Varying a minibinder against an exosome protein

The starting design is an 82-residue minibinder that lays its strands against an exosome protein, shown here as what may be a single domain. All structures and outcomes below are computed, not measured in an assay.

Target sequence: MGKININVSATDYDRSSKEITKTLVGLEDMVHEKDGFVVTDSEFAFGWHFYVVSVRTDLVEKLADQMGQDFQKLKGKGSEKKFLSWLTQKMEKTSLRVKFAIKEEMESSKYGIF

Starting design: MNIEKLTEDELQEVIKAMKIMAEEGKGEYWVDENGNISLETKNVIAAVDPKTLQVMTDADPDPDFMKVLNKVKAEYARKKNQ

Backbone model:
């Protein structure tokens, strides 16, 4: 059973993790699934909380099936990036400072100074 | 999360670039109660811990930020030559 590991950066762990959970429980309810995701504890550094949201790939597939062409119109190459776009759009309705990235993508950019 | 350690001069270049980004309306800059410095753009965050001289980013660098940083670096290099 495959999973997508999403790195989350947020200034407010309690509020951001609750909103993400609410969004993903809503997805689970829509597609009649349970135990589709896990939200980890956070690490605090630089004034930010960093945590991981692990999502079953079949949950993402069911969202894509439910949305049809609307999912395919989401920004990003591939289902994983489109899912992050979907999450970002859901979180834009809140006032929370939260950013999402796929773990492997963060290692592809090496700055000399960064 | 990408973390890099900086010299004090490099840290000042980064902080100046972060402030310029905010002045141009391309991000939000703030300093927290512990002195951590953050810039949030549309796509990424960057944060500085001035005690450890470390900078962190949560994703690939914002292209606009990199353009500003390179201009700041060039300006500082010119000042050293005068």

Binder I3, A47, D49 and M56 gather around target F46, binder W30, S38 and I45 meet target W48, and binder E28 and E40 form salt bridges with target R97. The binder's helices touch the target's tail, Y111 to F114. Every substitution is in the binder, and each mutant is compared with the current lead, initially the starting design.

Problem: Binder D58, in strand 5, only grazes target S9, K99, A101 and M106. What does D58F do?

Solution: Predicted binding is improved, and the mutant becomes the current lead. The ring lies against target N7, V8, S9, F50, K99, F100 and A101, probably filling a largely nonpolar patch that suits a small acid poorly.

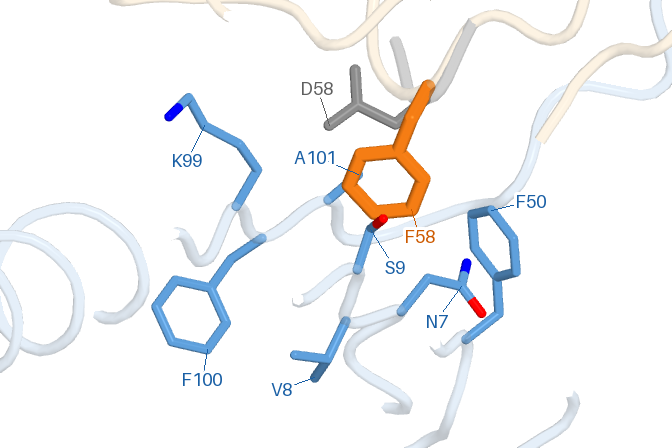
D58F amid target N7, F50, K99 and A101, with the old side chain gray, the new one orange and target residues blue. Throughout, dashed lines are the polar contacts of just the one model drawn; only those that persist from model to model count as bonds in the text.

Problem: Binder E4, in strand 1, hydrogen-bonds to the backbone of target F114, and binder A47, in strand 4, touches target F46. How does E4V/A47W fare?

Solution: It is a far poorer predicted binder, with no reliable placement on the target. Valine cannot make that side-chain bond and tryptophan may crowd target F46; either could be responsible.

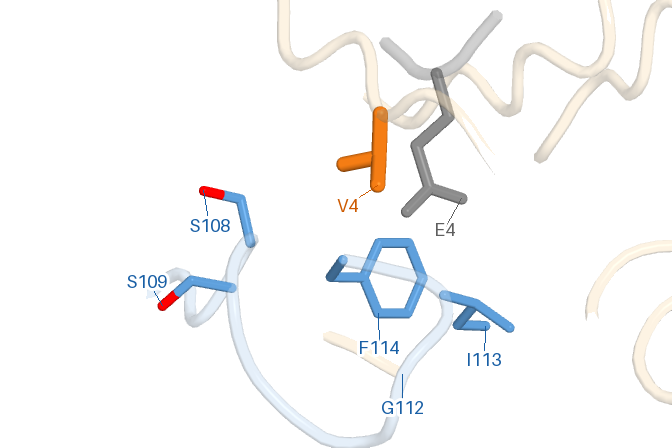
E4V near target G112, I113 and F114.

Problem: Binder D60 sits in a loop near target E105, another acid. What follows from D60G?

Solution: The modelled interaction gets much weaker, and no dependable bound arrangement emerges. Losing a like charge does not explain this; added flexibility may be costly in this version of the binder.

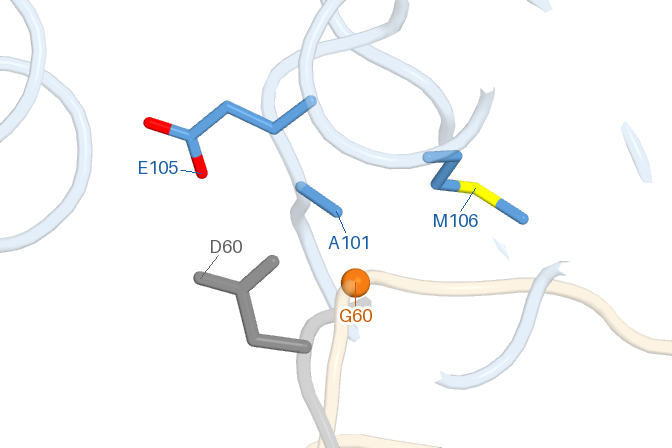
D60G near target A101, E105 and M106.

Problem: In the same loop, binder A59 brushes target A101. Does A59P matter?

Solution: Predicted binding is essentially unchanged, so the current lead stays. Proline rests on target A101, but the binder shifts and its M56 leaves target W48, perhaps offsetting the gain.

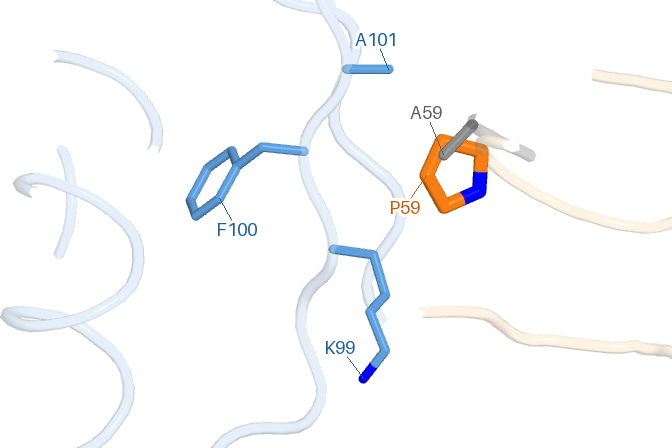
A59P beside target K99, F100 and A101.

Problem: Binder S38, in strand 3, hydrogen-bonds to target W48, and binder loop residue K42 lies near the like charge of target K75. What about S38D/K42L?

Solution: Predicted binding is sharply reduced, leaving the binder's position uncertain. Burying an acid beside target W48 is a plausible cost, though neither substitution is tested alone.

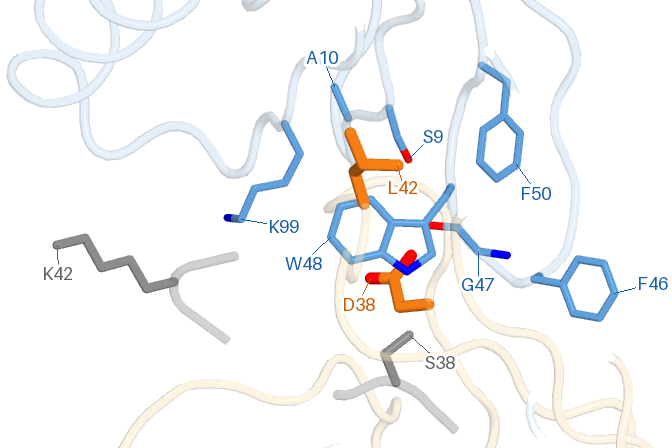
S38D/K42L laid onto the earlier design's pose, near target F46, W48 and K99.

Problem: Binder E40, in strand 3, forms salt bridges with target R97 and K99. What happens with E40L?

Solution: The modelled interface improves, and E40L is carried forward. Leucine touches both basic residues and adds target W48, while binder K42 regains a backbone hydrogen bond to target K99. The long stems of arginine and lysine, together with the tryptophan ring, seem to offer a nonpolar seat.

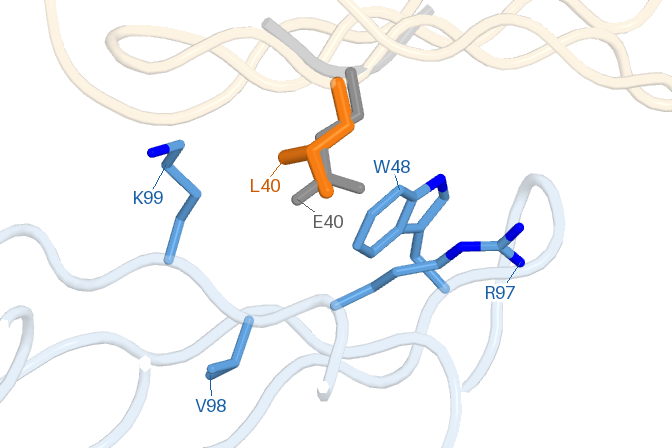
E40L among target W48, R97 and K99.

Problem: Binder E10, in helix 1, makes a salt bridge with target K110, and binder loop residue T41 has a backbone hydrogen bond to target K99. How does E10M/T41H compare?

Solution: The modelled interface deteriorates badly. Methionine finds no steady partner, histidine only skims target K99, and the binder shifts. Losing both polar links probably contributes.

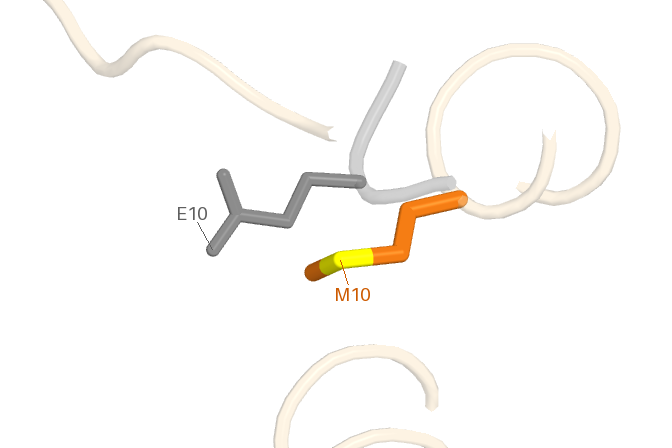
E10M, with the old binder laid onto the new pose and no target residue close enough to draw.

Problem: Binder D49, in strand 4, lies against target F46. What does the charge reversal D49K bring?

Solution: It is predicted to weaken binding greatly. Lysine still meets target F46, and although binder I45 loses target S9, the contacts do not explain so large a drop.

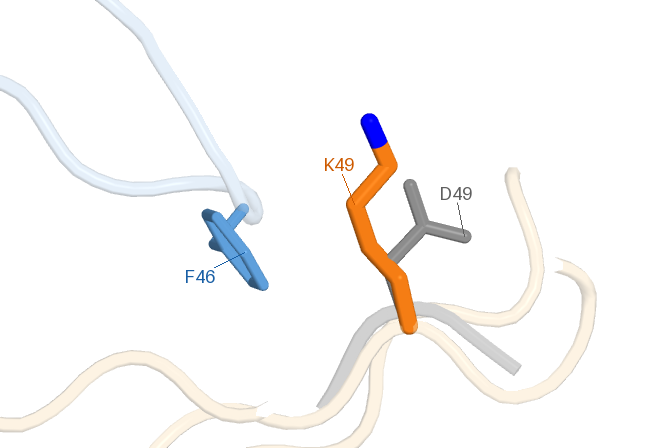
D49K beside target F46.

Problem: Binder L40 sits among target W48, R97 and K99, with binder D49 still on target F46. What is the effect of L40F/D49T?

Solution: Predicted binding is greatly reduced. Both positions keep their partners, but binder F58 loses target F50. The larger ring may wedge the surfaces apart, or the aspartate may matter, as D49K also suggests.

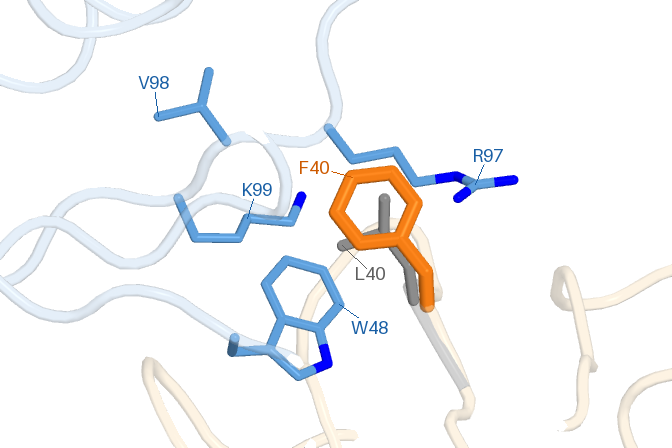
L40F among target W48, R97 and K99.

Problem: Binder I3, in strand 1, touches target F46, and binder M56, in strand 5, spans target F46, W48 and F50. Where does I3K/M56I rank?

Solution: This is a much poorer predicted binder. Lysine keeps target F46, but isoleucine misses target W48. A branched side chain may lack methionine's reach, though the new charge could also be costly.

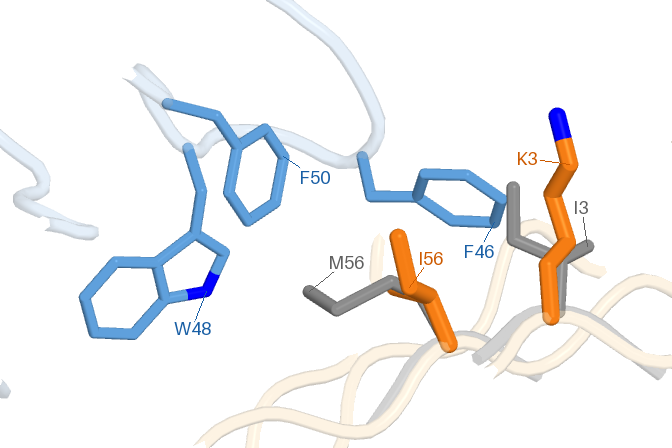
I3K/M56I by target F46, W48 and F50.

Problem: Binder loop residue L6 rests on target Y111, and binder D60 now grazes target K81. What does L6F/D60G do?

Solution: The modelled interaction gets stronger, and both substitutions join the current lead. Phenylalanine covers target K110 and Y111, binder V14 and V55 reach target F114, and glycine has no lasting contact. Closer packing on the tail may help, but the credit cannot be divided. Given its earlier result, D60G apparently depends on context.

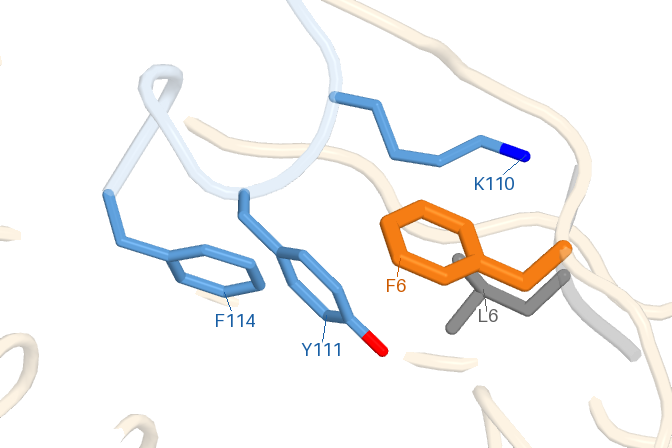
L6F near target K110, Y111 and F114.

Problem: Binder F6 covers target K110 and Y111, while binder A59 skims target K99, F100 and A101. What comes of F6L/A59P?

Solution: Predicted binding stays about level, and the mutant is not kept. The binder shifts, placing leucine on target F114 and proline on target A101. The ring at binder position 6 thus seems dispensable here.

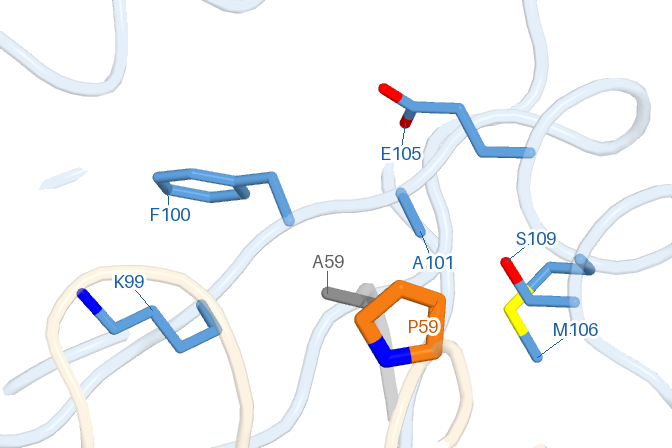
A59P near target A101, E105 and M106.

Problem: Binder F6 and E10 both contact target K110 and Y111, the glutamate forming a salt bridge to the lysine. How does F6V/E10F fare?

Solution: The modelled interaction is about as strong, so the current lead stands. Valine makes no steady contact, while the new phenylalanine meets target F114, perhaps trading one hold on the tail for another.

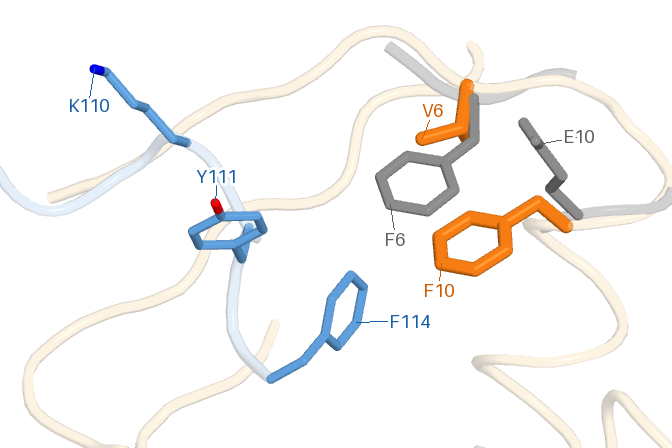
F6V/E10F near target K110, Y111 and F114.

Problem: Binder A59 still lightly touches target K99, F100 and A101. What does A59P do alone in this background?

Solution: It is predicted to weaken binding. Proline settles on target A101, but binder F6 loses target K110 and binder D62 loses a backbone hydrogen bond with target F114. A stiffer loop may disturb these tail contacts here.

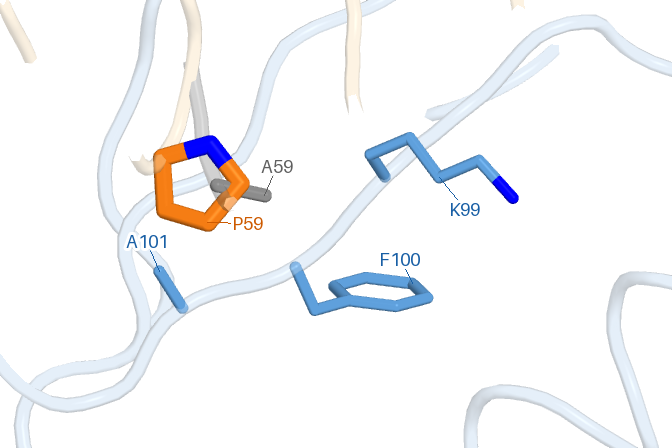
A59P next to target K99, F100 and A101.

Problem: Binder E13, in helix 1, hydrogen-bonds to target Y111. Does E13R make a difference?

Solution: Predicted binding is practically unchanged, and the glutamate stays. Arginine merely brushes target Y111, suggesting that the bond contributes little.

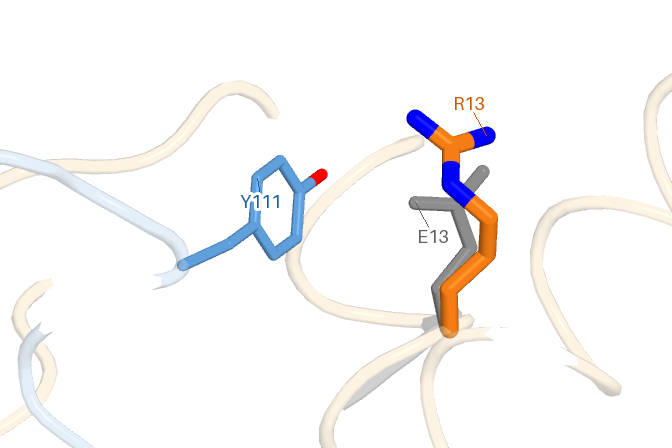
E13R beside target Y111.

Problem: Binder L40 contacts target W48, R97 and K99, and binder T41 has its backbone bond to target K99. What follows from L40A/T41F?

Solution: The modelled interface deteriorates markedly. Alanine reaches only target W48, and phenylalanine finds no stable partner. Lost packing and the lost bond are both likely costs.

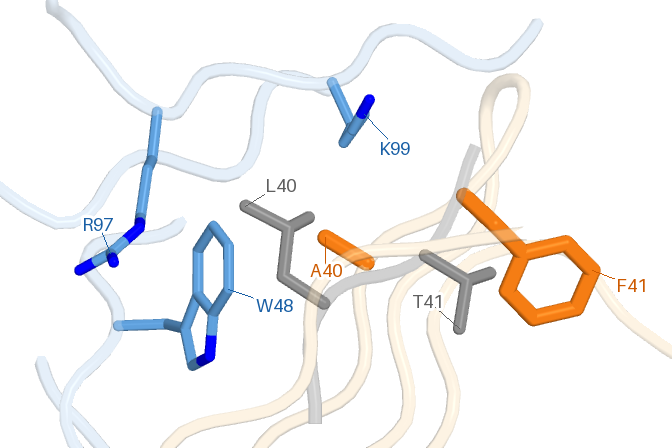
L40A/T41F near target W48, R97 and K99.

Problem: Binder loop residue V44 grazes target K99 and F114, and binder A59 grazes target K99 through A101. What about V44A/A59P?

Solution: The mutant is a better predicted binder and becomes the current lead. Alanine hardly touches target K99, proline meets target A101 and E105, and binder M1 and E4 gain hydrogen bonds to the backbones of target M106 and I113, respectively. Since A59P alone reduces predicted binding in the same background, V44A makes the difference, possibly by giving the stiffened loop room to settle.

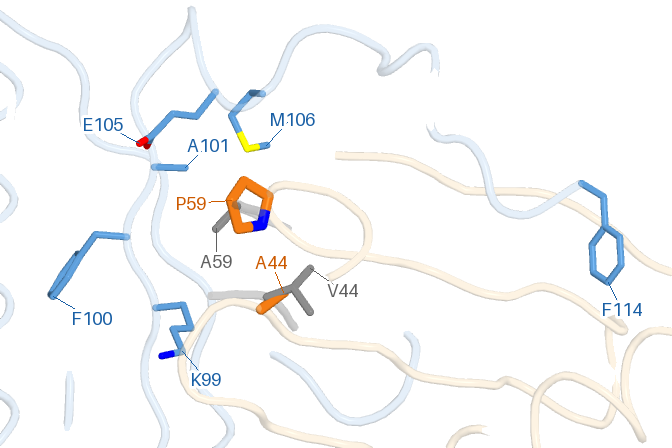
V44A/A59P near target K99, A101, E105 and F114.

Problem: Binder A44 brushes target K99, while binder F58 nestles among target N7 to S9, F50, K99 to A101 and M106. What does A44S/F58P do?

Solution: Predicted binding falls steeply. Serine still brushes target K99, but the binder shifts and proline touches target F114 instead. Emptying the aromatic site and putting proline in a strand is the likelier cause, though it is not isolated.

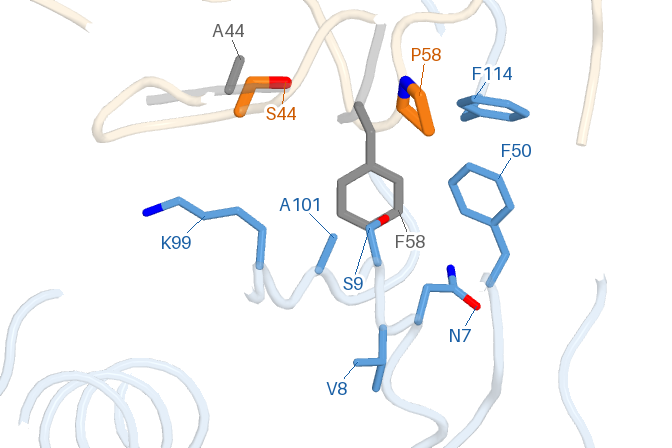
A44S/F58P with target N7, F50, K99, A101 and F114.

Problem: Binder I3 touches target F46, and binder V55, in strand 5, touches target I113. How does I3T/V55M compare?

Solution: Predicted binding is about the same, and neither substitution is kept. Threonine retains target F46, while methionine skims target F46, K110 and Y111. New packing elsewhere on target Y111 may balance the lost hydrogen bonds of binder M1 and E4.

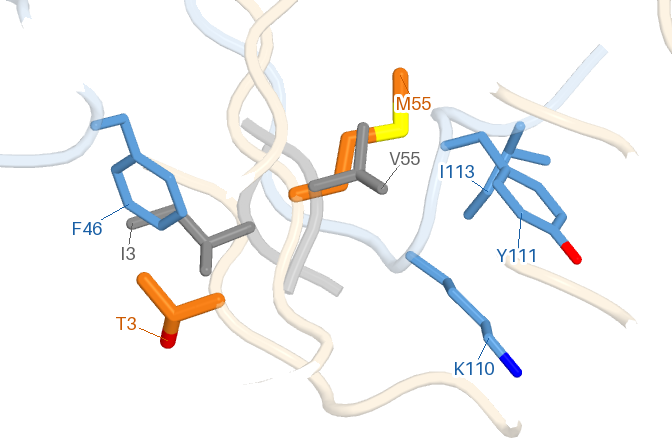
I3T/V55M near target F46, K110, Y111 and I113.

The best design of the series carries L6F/E40L/V44A/D58F/A59P/D60G. It is a far better predicted binder than the start, with a confidently modelled interface.

Final design: MNIEKFTEDELQEVIKAMKIMAEEGKGEYWVDENGNISLLTKNAIAAVDPKTLQVMTFPGPDPDFMKVLNKVKAEYARKKNQ

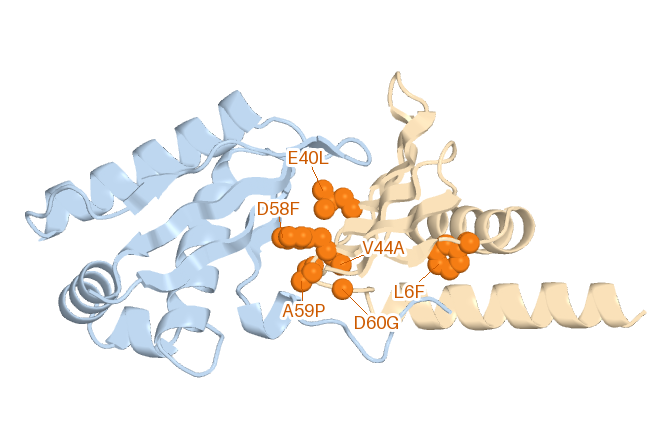
The final complex, with the target pale blue, the binder pale orange and side chains that differ from the start as orange spheres.

The predictions favor two nonpolar anchors, each supported by a single substitution: phenylalanine at binder position 58, against the target's strands around F50 and A101, and leucine at position 40, among target W48, R97 and K99. They also favor keeping binder D49 by target F46 and, on the evidence of paired substitutions only, a small A47, a flexible M56, and the hydrogen-bonding S38 and T41 in the binder. Proline at binder position 59 is favored only alongside alanine at 44, and glycine at 60 depends on its background. Binder positions 6, 10, 13 and 55, facing the target's tail, appear more tolerant.

The predictions disfavor lysine at binder position 49, along with mutants that shrink or enlarge L40, replace F58 with proline, put a ring at position 41, or bring new charge or a bulky ring against target F46 and W48.